Client: How does a small protein grip a site where exposed leucines and isoleucines lie among charged side chains and a strand's backbone hydrogen-bonding groups? My target is the gliding motility lipoprotein GldH from Porphyromonas sp.

Target sequence: MTFLSACQFLGSSATSWTMIEVDAQTFAQGKKISELILVEQGHRSYKIDLLVLHNNDTEQMSAKLDLAVESIQGKEIYHTTVPIVFAEKPGLWQKFGLVSHEVNVRLANPIYIDNPGLYRFSFAQSKAKGIQGITLIGFKLQE

Starting minibinder, 73 residues: MTIAERLRELLERAFEAAGLEYRVGSGRVKQHSRPGSTENRRNALIARNILELLPPDSPDAEEVRAILAEVEQ

The two are predicted to dock like this:
Amino acid sequence: MTFLSACQFLGSSATSWTMIEVDAQTFAQGKKISELILVEQGHRSYKIDLLVLHNNDTEQMSAKLDLAVESIQGKEIYHTTVPIVFAEKPGLWQKFGLVSHEVNVRLANPIYIDNPGLYRFSFAQSKAKGIQGITLIGFKLQE
Amino acid sequence: MTIAERLRELLERAFEAAGLEYRVGSGRVKQHSRPGSTENRRNALIARNILELLPPDSPDAEEVRAILAEVEQ
């Protein structure tokens, strides 16, 4: 049981990441994807870490993602546009895997959560400027 | 059915009744957990948020209040 207990202890930190599987085609067309997050501690600012996976269909070296956060009643409490840089040169992303490539971003502005409760985190691309190949968006709130 | 599953169904009905979009990937409420958190405490927070969406006299609000009383024992 010692290995399982150690994995369960370390696995608690892994449950802080929220992962959303993304249909690359509809997301490129501007479909909004969302997740409800229970935030147990209010009166806190949280840093936001973002993880984006993309495949080889991605032709641009960068994209912009819109992130909005709303209370359960639909009040927007946070909105930002996140620049994502996939590569500084063509082909650089191939160093992270054969068919799937990872980008990590720490958002410049933290989110302030006053009341504990349920919040909707929503991601979208511009319909006019959406790029192909994004297959997963992950995020984590960190004090 | 567990308390968490009952709350999830009530949350889905509350969003539908309010005309709000709910659909999320796994269909589960995700959470930012911390040490010392308990399932009853988390369920109570979810229940209180569901009540904010529901008409206070609705049968679903009565069920959520019953769940809240159960988890706060």

Consultant: It needs to cover the greasy patches while satisfying the polar groups. The starting binder pairs a short strand with target L36 and L38, and sets two helices against target L36, L38, I72 and L118. All structures and binding outcomes here are computed predictions, presumably reasonable guesses but not measured results.

Client: What does K30S/R34Y/R42Q/L45Y do to the binder? K30 pairs with the target strand, R34 hydrogen-bonds to target Q41, and R42 and L45, in the second helix, cover target L38 and E40.

Consultant: The modelled interface deteriorates sharply. S30 loses the strand pairing and Y45 keeps only target P116, although Y34 and Q42 still reach target E40. Either loss could matter, but the mutations cannot be separated.

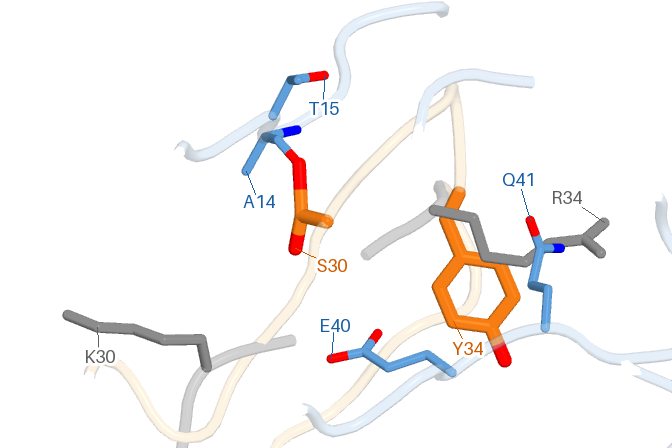
K30S and R34Y near target E40 and Q41, old binder overlaid on the new pose, with old side chains gray, new ones orange and target residues blue. Here and below, any dashes link polar atoms that lie close in one sampled model; the description keeps to bonds found in a majority of the models.

Client: And F15Y/L45M? F15, in the first helix, touches target L36 and I72; L45 meets target L38, E40 and P116.

Consultant: This comes out far behind in the prediction. Both replacements keep those neighbors, but the binder shifts, and H32 and R34 lose hydrogen bonds to target L141 and Q41. A small change in shape may disturb the fit.

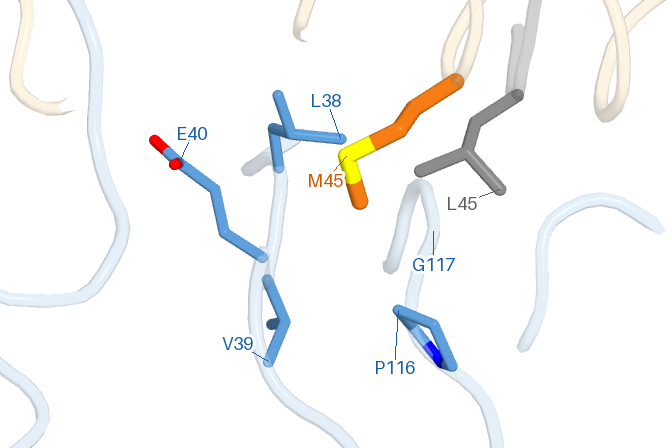
L45M beside target L38, E40 and P116.

Client: What about L45F/N49L/E52R/L53K, along the second helix? Besides L45's contacts, N49 hydrogen-bonds to the target L118 backbone, E52 to target Q73, and L53 touches target I72 and Q73.

Consultant: It is expected to be a much weaker binder. The model cannot place it reliably, so any explanation is tentative, but leucine lacks the amide that lets N49 bond to backbone.

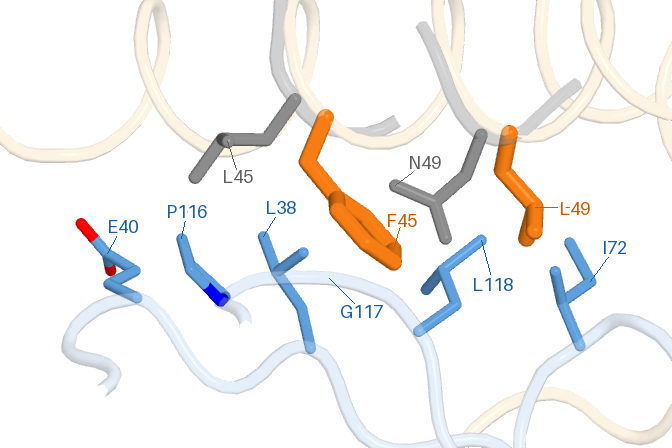
L45F and N49L overlaid on the parent's pose, near target L38, I72 and L118.

Client: Suppose L53, against target I72 and Q73, changes alone, as L53F?

Consultant: That is inferior by the score. F53 retains target I72 but loses Q73, while binder R34 trades its bond to target Q41 for a salt bridge with E143. The ring may fit less well than leucine.

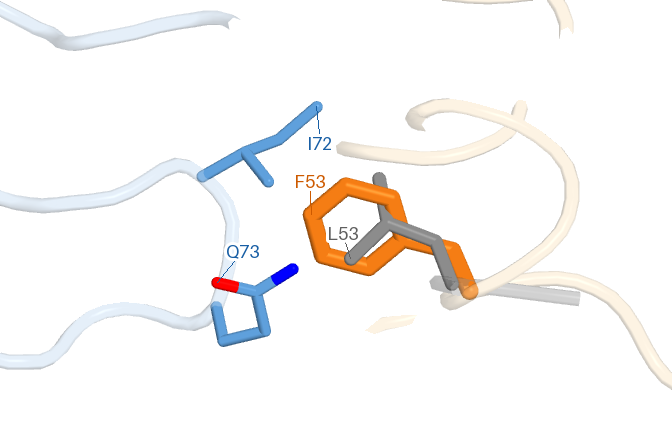
L53F with target I72 and Q73.

Client: How about E21Q/Y22L/R23K/R42N? In the loop, E21's backbone bonds to target R120, Y22 lies on target L36 and R23 grazes target S34. R42 covers target L38 and E40.

Consultant: The design falls far behind in the prediction, with no dependable placement. Shrinking Y22 and R42 might uncover the target's leucines, though no one mutation can be blamed.

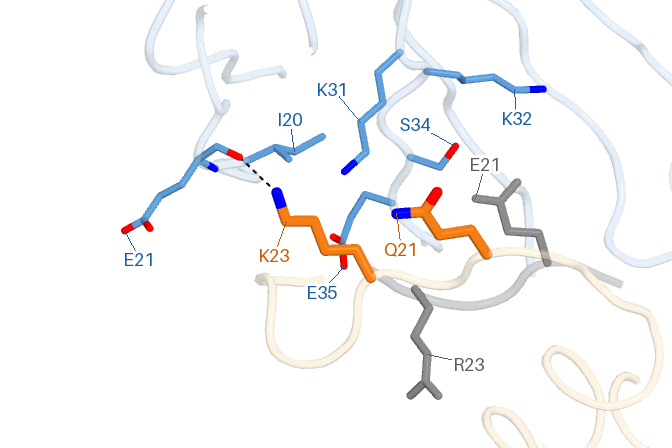
R23K and E21Q near target K31, S34 and E35.

Client: And V24T/E52L? V24, in the loop, rests on target S34, and E52 hydrogen-bonds to target Q73.

Consultant: The modelled interface improves, and this design becomes the parent. T24 now touches target L36, while L52 lies against target Q73 and bonds to it through the backbone. Binder V29 gains target L118 and L45 gains target G117, though R34 loses its bond to target Q41. Broader nonpolar contact may explain the gain, which belongs to the pair.

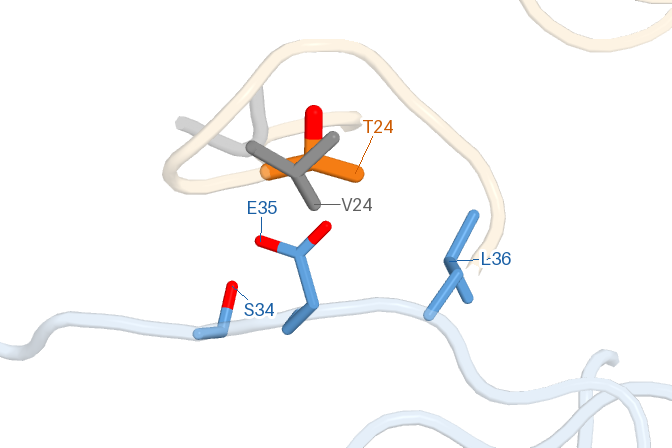
V24T beside target S34, E35 and L36.

Client: What of R28S/H32V/S33H/I50F? H32 pairs with the target strand, touches target Y46 and bonds to the target L141 backbone. S33 bonds to target E40; R28 and I50 only brush the target.

Consultant: It is far inferior by the score. V32 keeps its backbone pairing with target L38 but loses the bonds to E40 and L141, and H33 no longer bonds to target E40. Losing these polar anchors is a plausible cause.

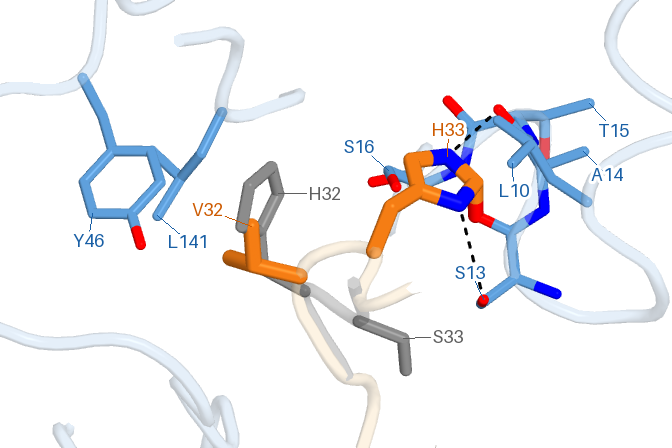
H32V and S33H near target A14, Y46 and L141.

Client: Does L11M/R34H matter? L11, in the first helix, contacts target L118, and R34 lies along target Q41.

Consultant: The prediction is about level, so the parent stays. H34 still meets target Q41, while M11 only skims target L36 and L118. Both positions seem to have some latitude.

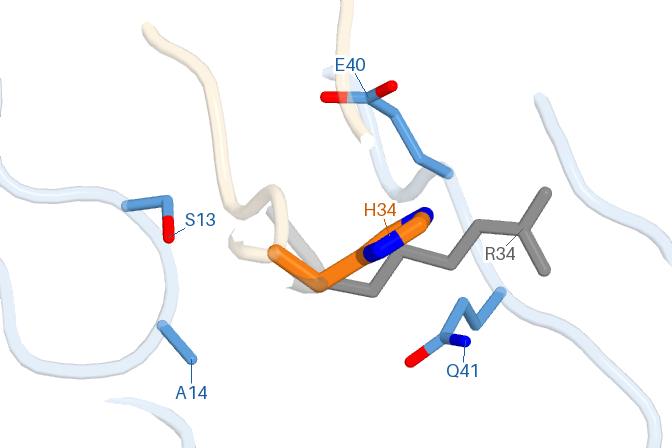
R34H with target E40 and Q41.

Client: And S26G? This loop serine bonds to target E35 through both backbone and side chain.

Consultant: The score is essentially unchanged, and the serine stays. G26 makes no lasting target contact, so those bonds may add little, perhaps because water serves the glutamate equally well.

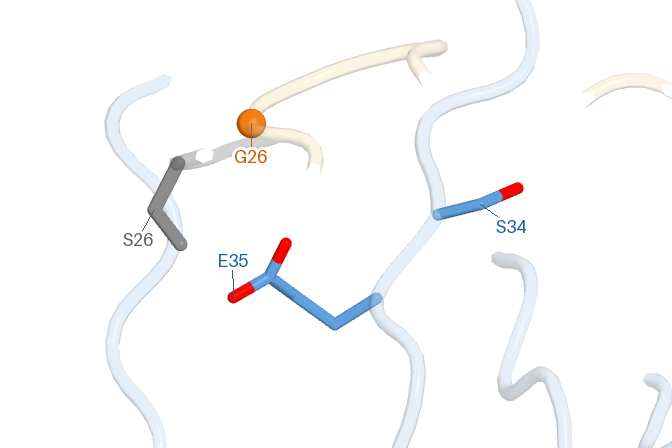
S26G near target S34 and E35.

Client: What happens with L20F, where the loop leucine leans on target Q73?

Consultant: The modelled interface holds steady, and the parent is kept. F20 only grazes target I72 and Q73, so the extra bulk apparently finds little to cover.

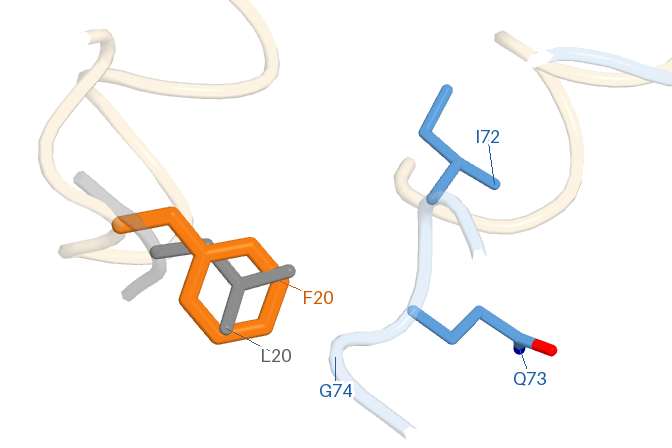
L20F beside target I72, Q73 and G74.

Client: How does I46P/L53N fare? These second-helix residues touch target L38 and target I72 and Q73, respectively.

Consultant: A far weaker binder is expected, and its position is uncertain. Proline tends to break helices, and asparagine is poor cover for an isoleucine; either could contribute.

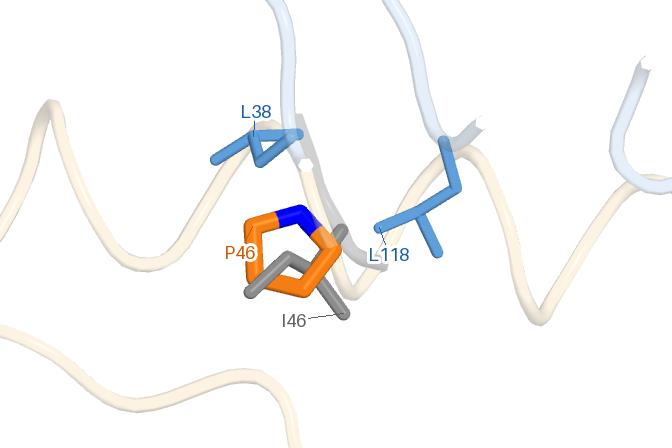
I46P overlaid on the parent's pose, near target L38 and L118.

Client: What about L45F alone? The leucine sits among target L38, E40, P116 and G117.

Consultant: The modelled interface deteriorates greatly, leaving no trustworthy arrangement. Here one mutation suffices, which suggests a niche too closely fitted to leucine to accept a ring.

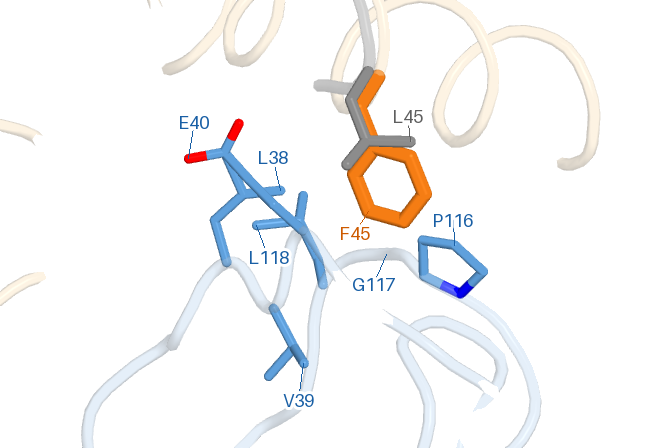
L45F overlaid on the parent's pose, among target L38, E40, P116 and G117.

Client: And Q31V, in the binder's strand, where glutamine lies against target L38?

Consultant: It comes out ahead in the prediction and becomes the parent. V31 touches the same leucine. Valine favors strands and offers a wholly nonpolar side chain, which probably suits that neighbor better.

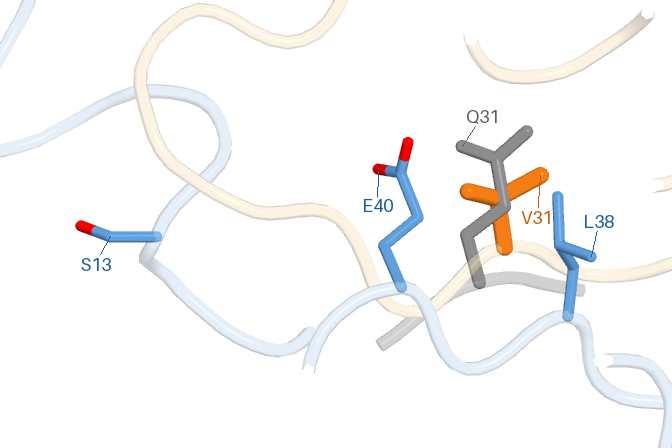
Q31V with target L38 and E40.

Client: What does F15Y/L20V/R34Y/L45Y give? F15 covers target L36 and I72, L20 brushes target I72 and Q73, R34 meets target E40 and Q41, and L45 fills its niche.

Consultant: A design much inferior by the score, which the model cannot dock with confidence. Given L45F, the ring at 45 is the leading suspect, though it is not isolated here.

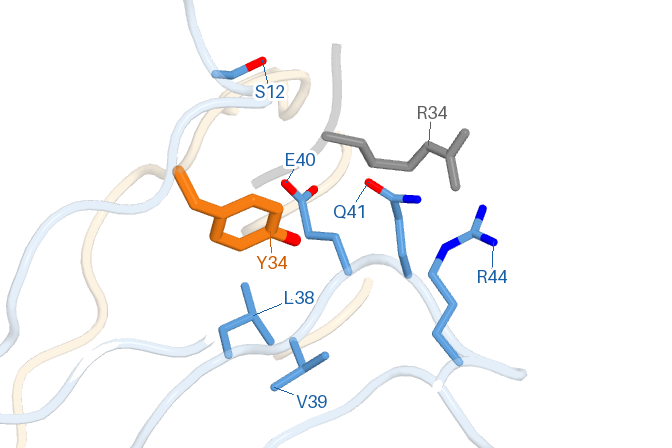
R34Y overlaid on the parent's pose, near target E40, Q41 and R44.

Client: And F15Y/L20R/E21D/R41M? F15 and L20 sit as just described, E21's backbone bonds to target R120, and R41 has no persistent target contact.

Consultant: This is expected to be a stronger binder, and it takes over as parent. R20 bonds to the target I72 backbone and lies along Q73. Y15 and D21 keep their predecessors' contacts, and M41 grazes target E40. Binder Y22 adds a backbone bond to target R120. The new hydrogen bonds may help, but the credit is shared. Y15 is evidently tolerable here, which points toward position 45 in the earlier designs containing it.

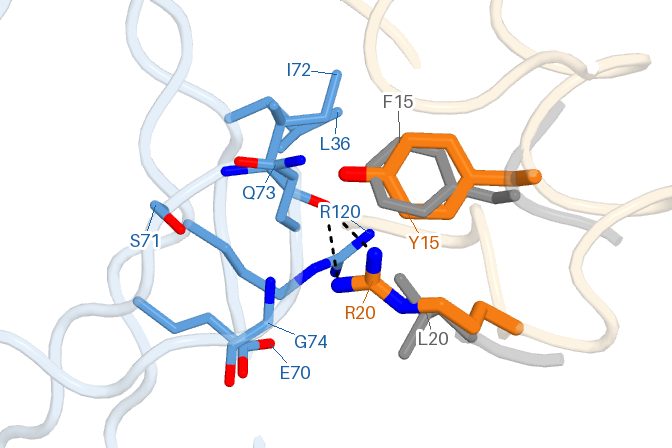
L20R and F15Y near target L36, I72 and Q73.

Client: How about K30P/L52E? K30 pairs with the backbone of target L36 and L38, and L52 covers target I72 and Q73.

Consultant: It comes out behind in the prediction. Proline has no backbone NH, and P30 loses the bond to target L36 while keeping that to L38. E52 retains its neighbors and bonds to target Q73. The weakened pairing is a likely cause, though glutamate may contribute.

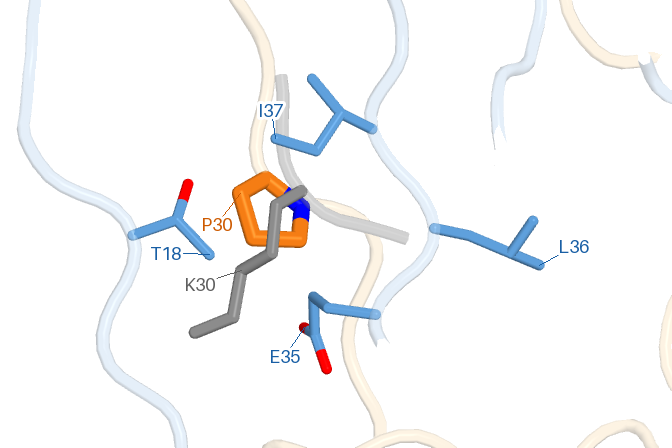
K30P beside target T18, E35, L36 and I37.

Client: Which design is best overall?

Consultant: The one carrying F15Y/L20R/E21D/V24T/Q31V/R41M/E52L. Its modelled interface is confident and far superior to the start by the score.

Its sequence: MTIAERLRELLERAYEAAGRDYRTGSGRVKVHSRPGSTENMRNALIARNILLLLPPDSPDAEEVRAILAEVEQ

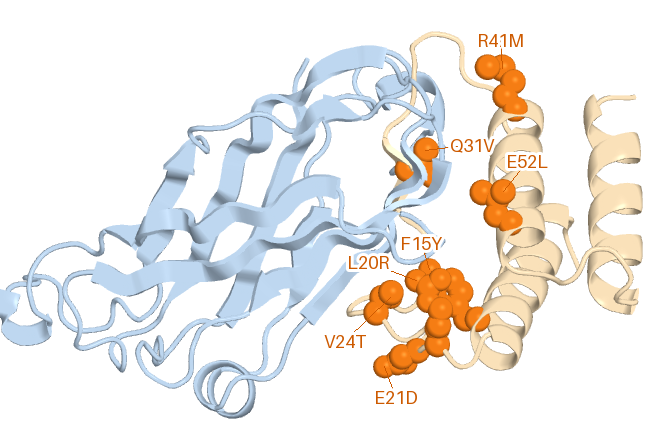
The whole final complex, target pale blue and binder pale orange, with side chains that differ from the start as orange spheres.

Client: So what does this target want from a binder?

Consultant: The predictions favor an intact strand at binder positions 30 to 32, paired with target L36, L38 and E40, with nonpolar valine at 31 and histidine at 32 reaching the target L141 backbone. They favor leucine at 45, since every design replacing it falls far behind, although only phenylalanine is tried alone.

Around that core, the best design covers target L36 with aromatic side chains at 15 and 22, target L38 with R42 and I46, and target I72 with leucines at 52 and 53. Polar N49 and R20 bond to the backbone of target L118 and I72. Binder positions 11, 26 and 34 appear more forgiving. The predictions argue against rings at 45 and 53, and for caution with proline in the pairing strand or second helix, or with mutations that give up hydrogen bonds to the target's backbone.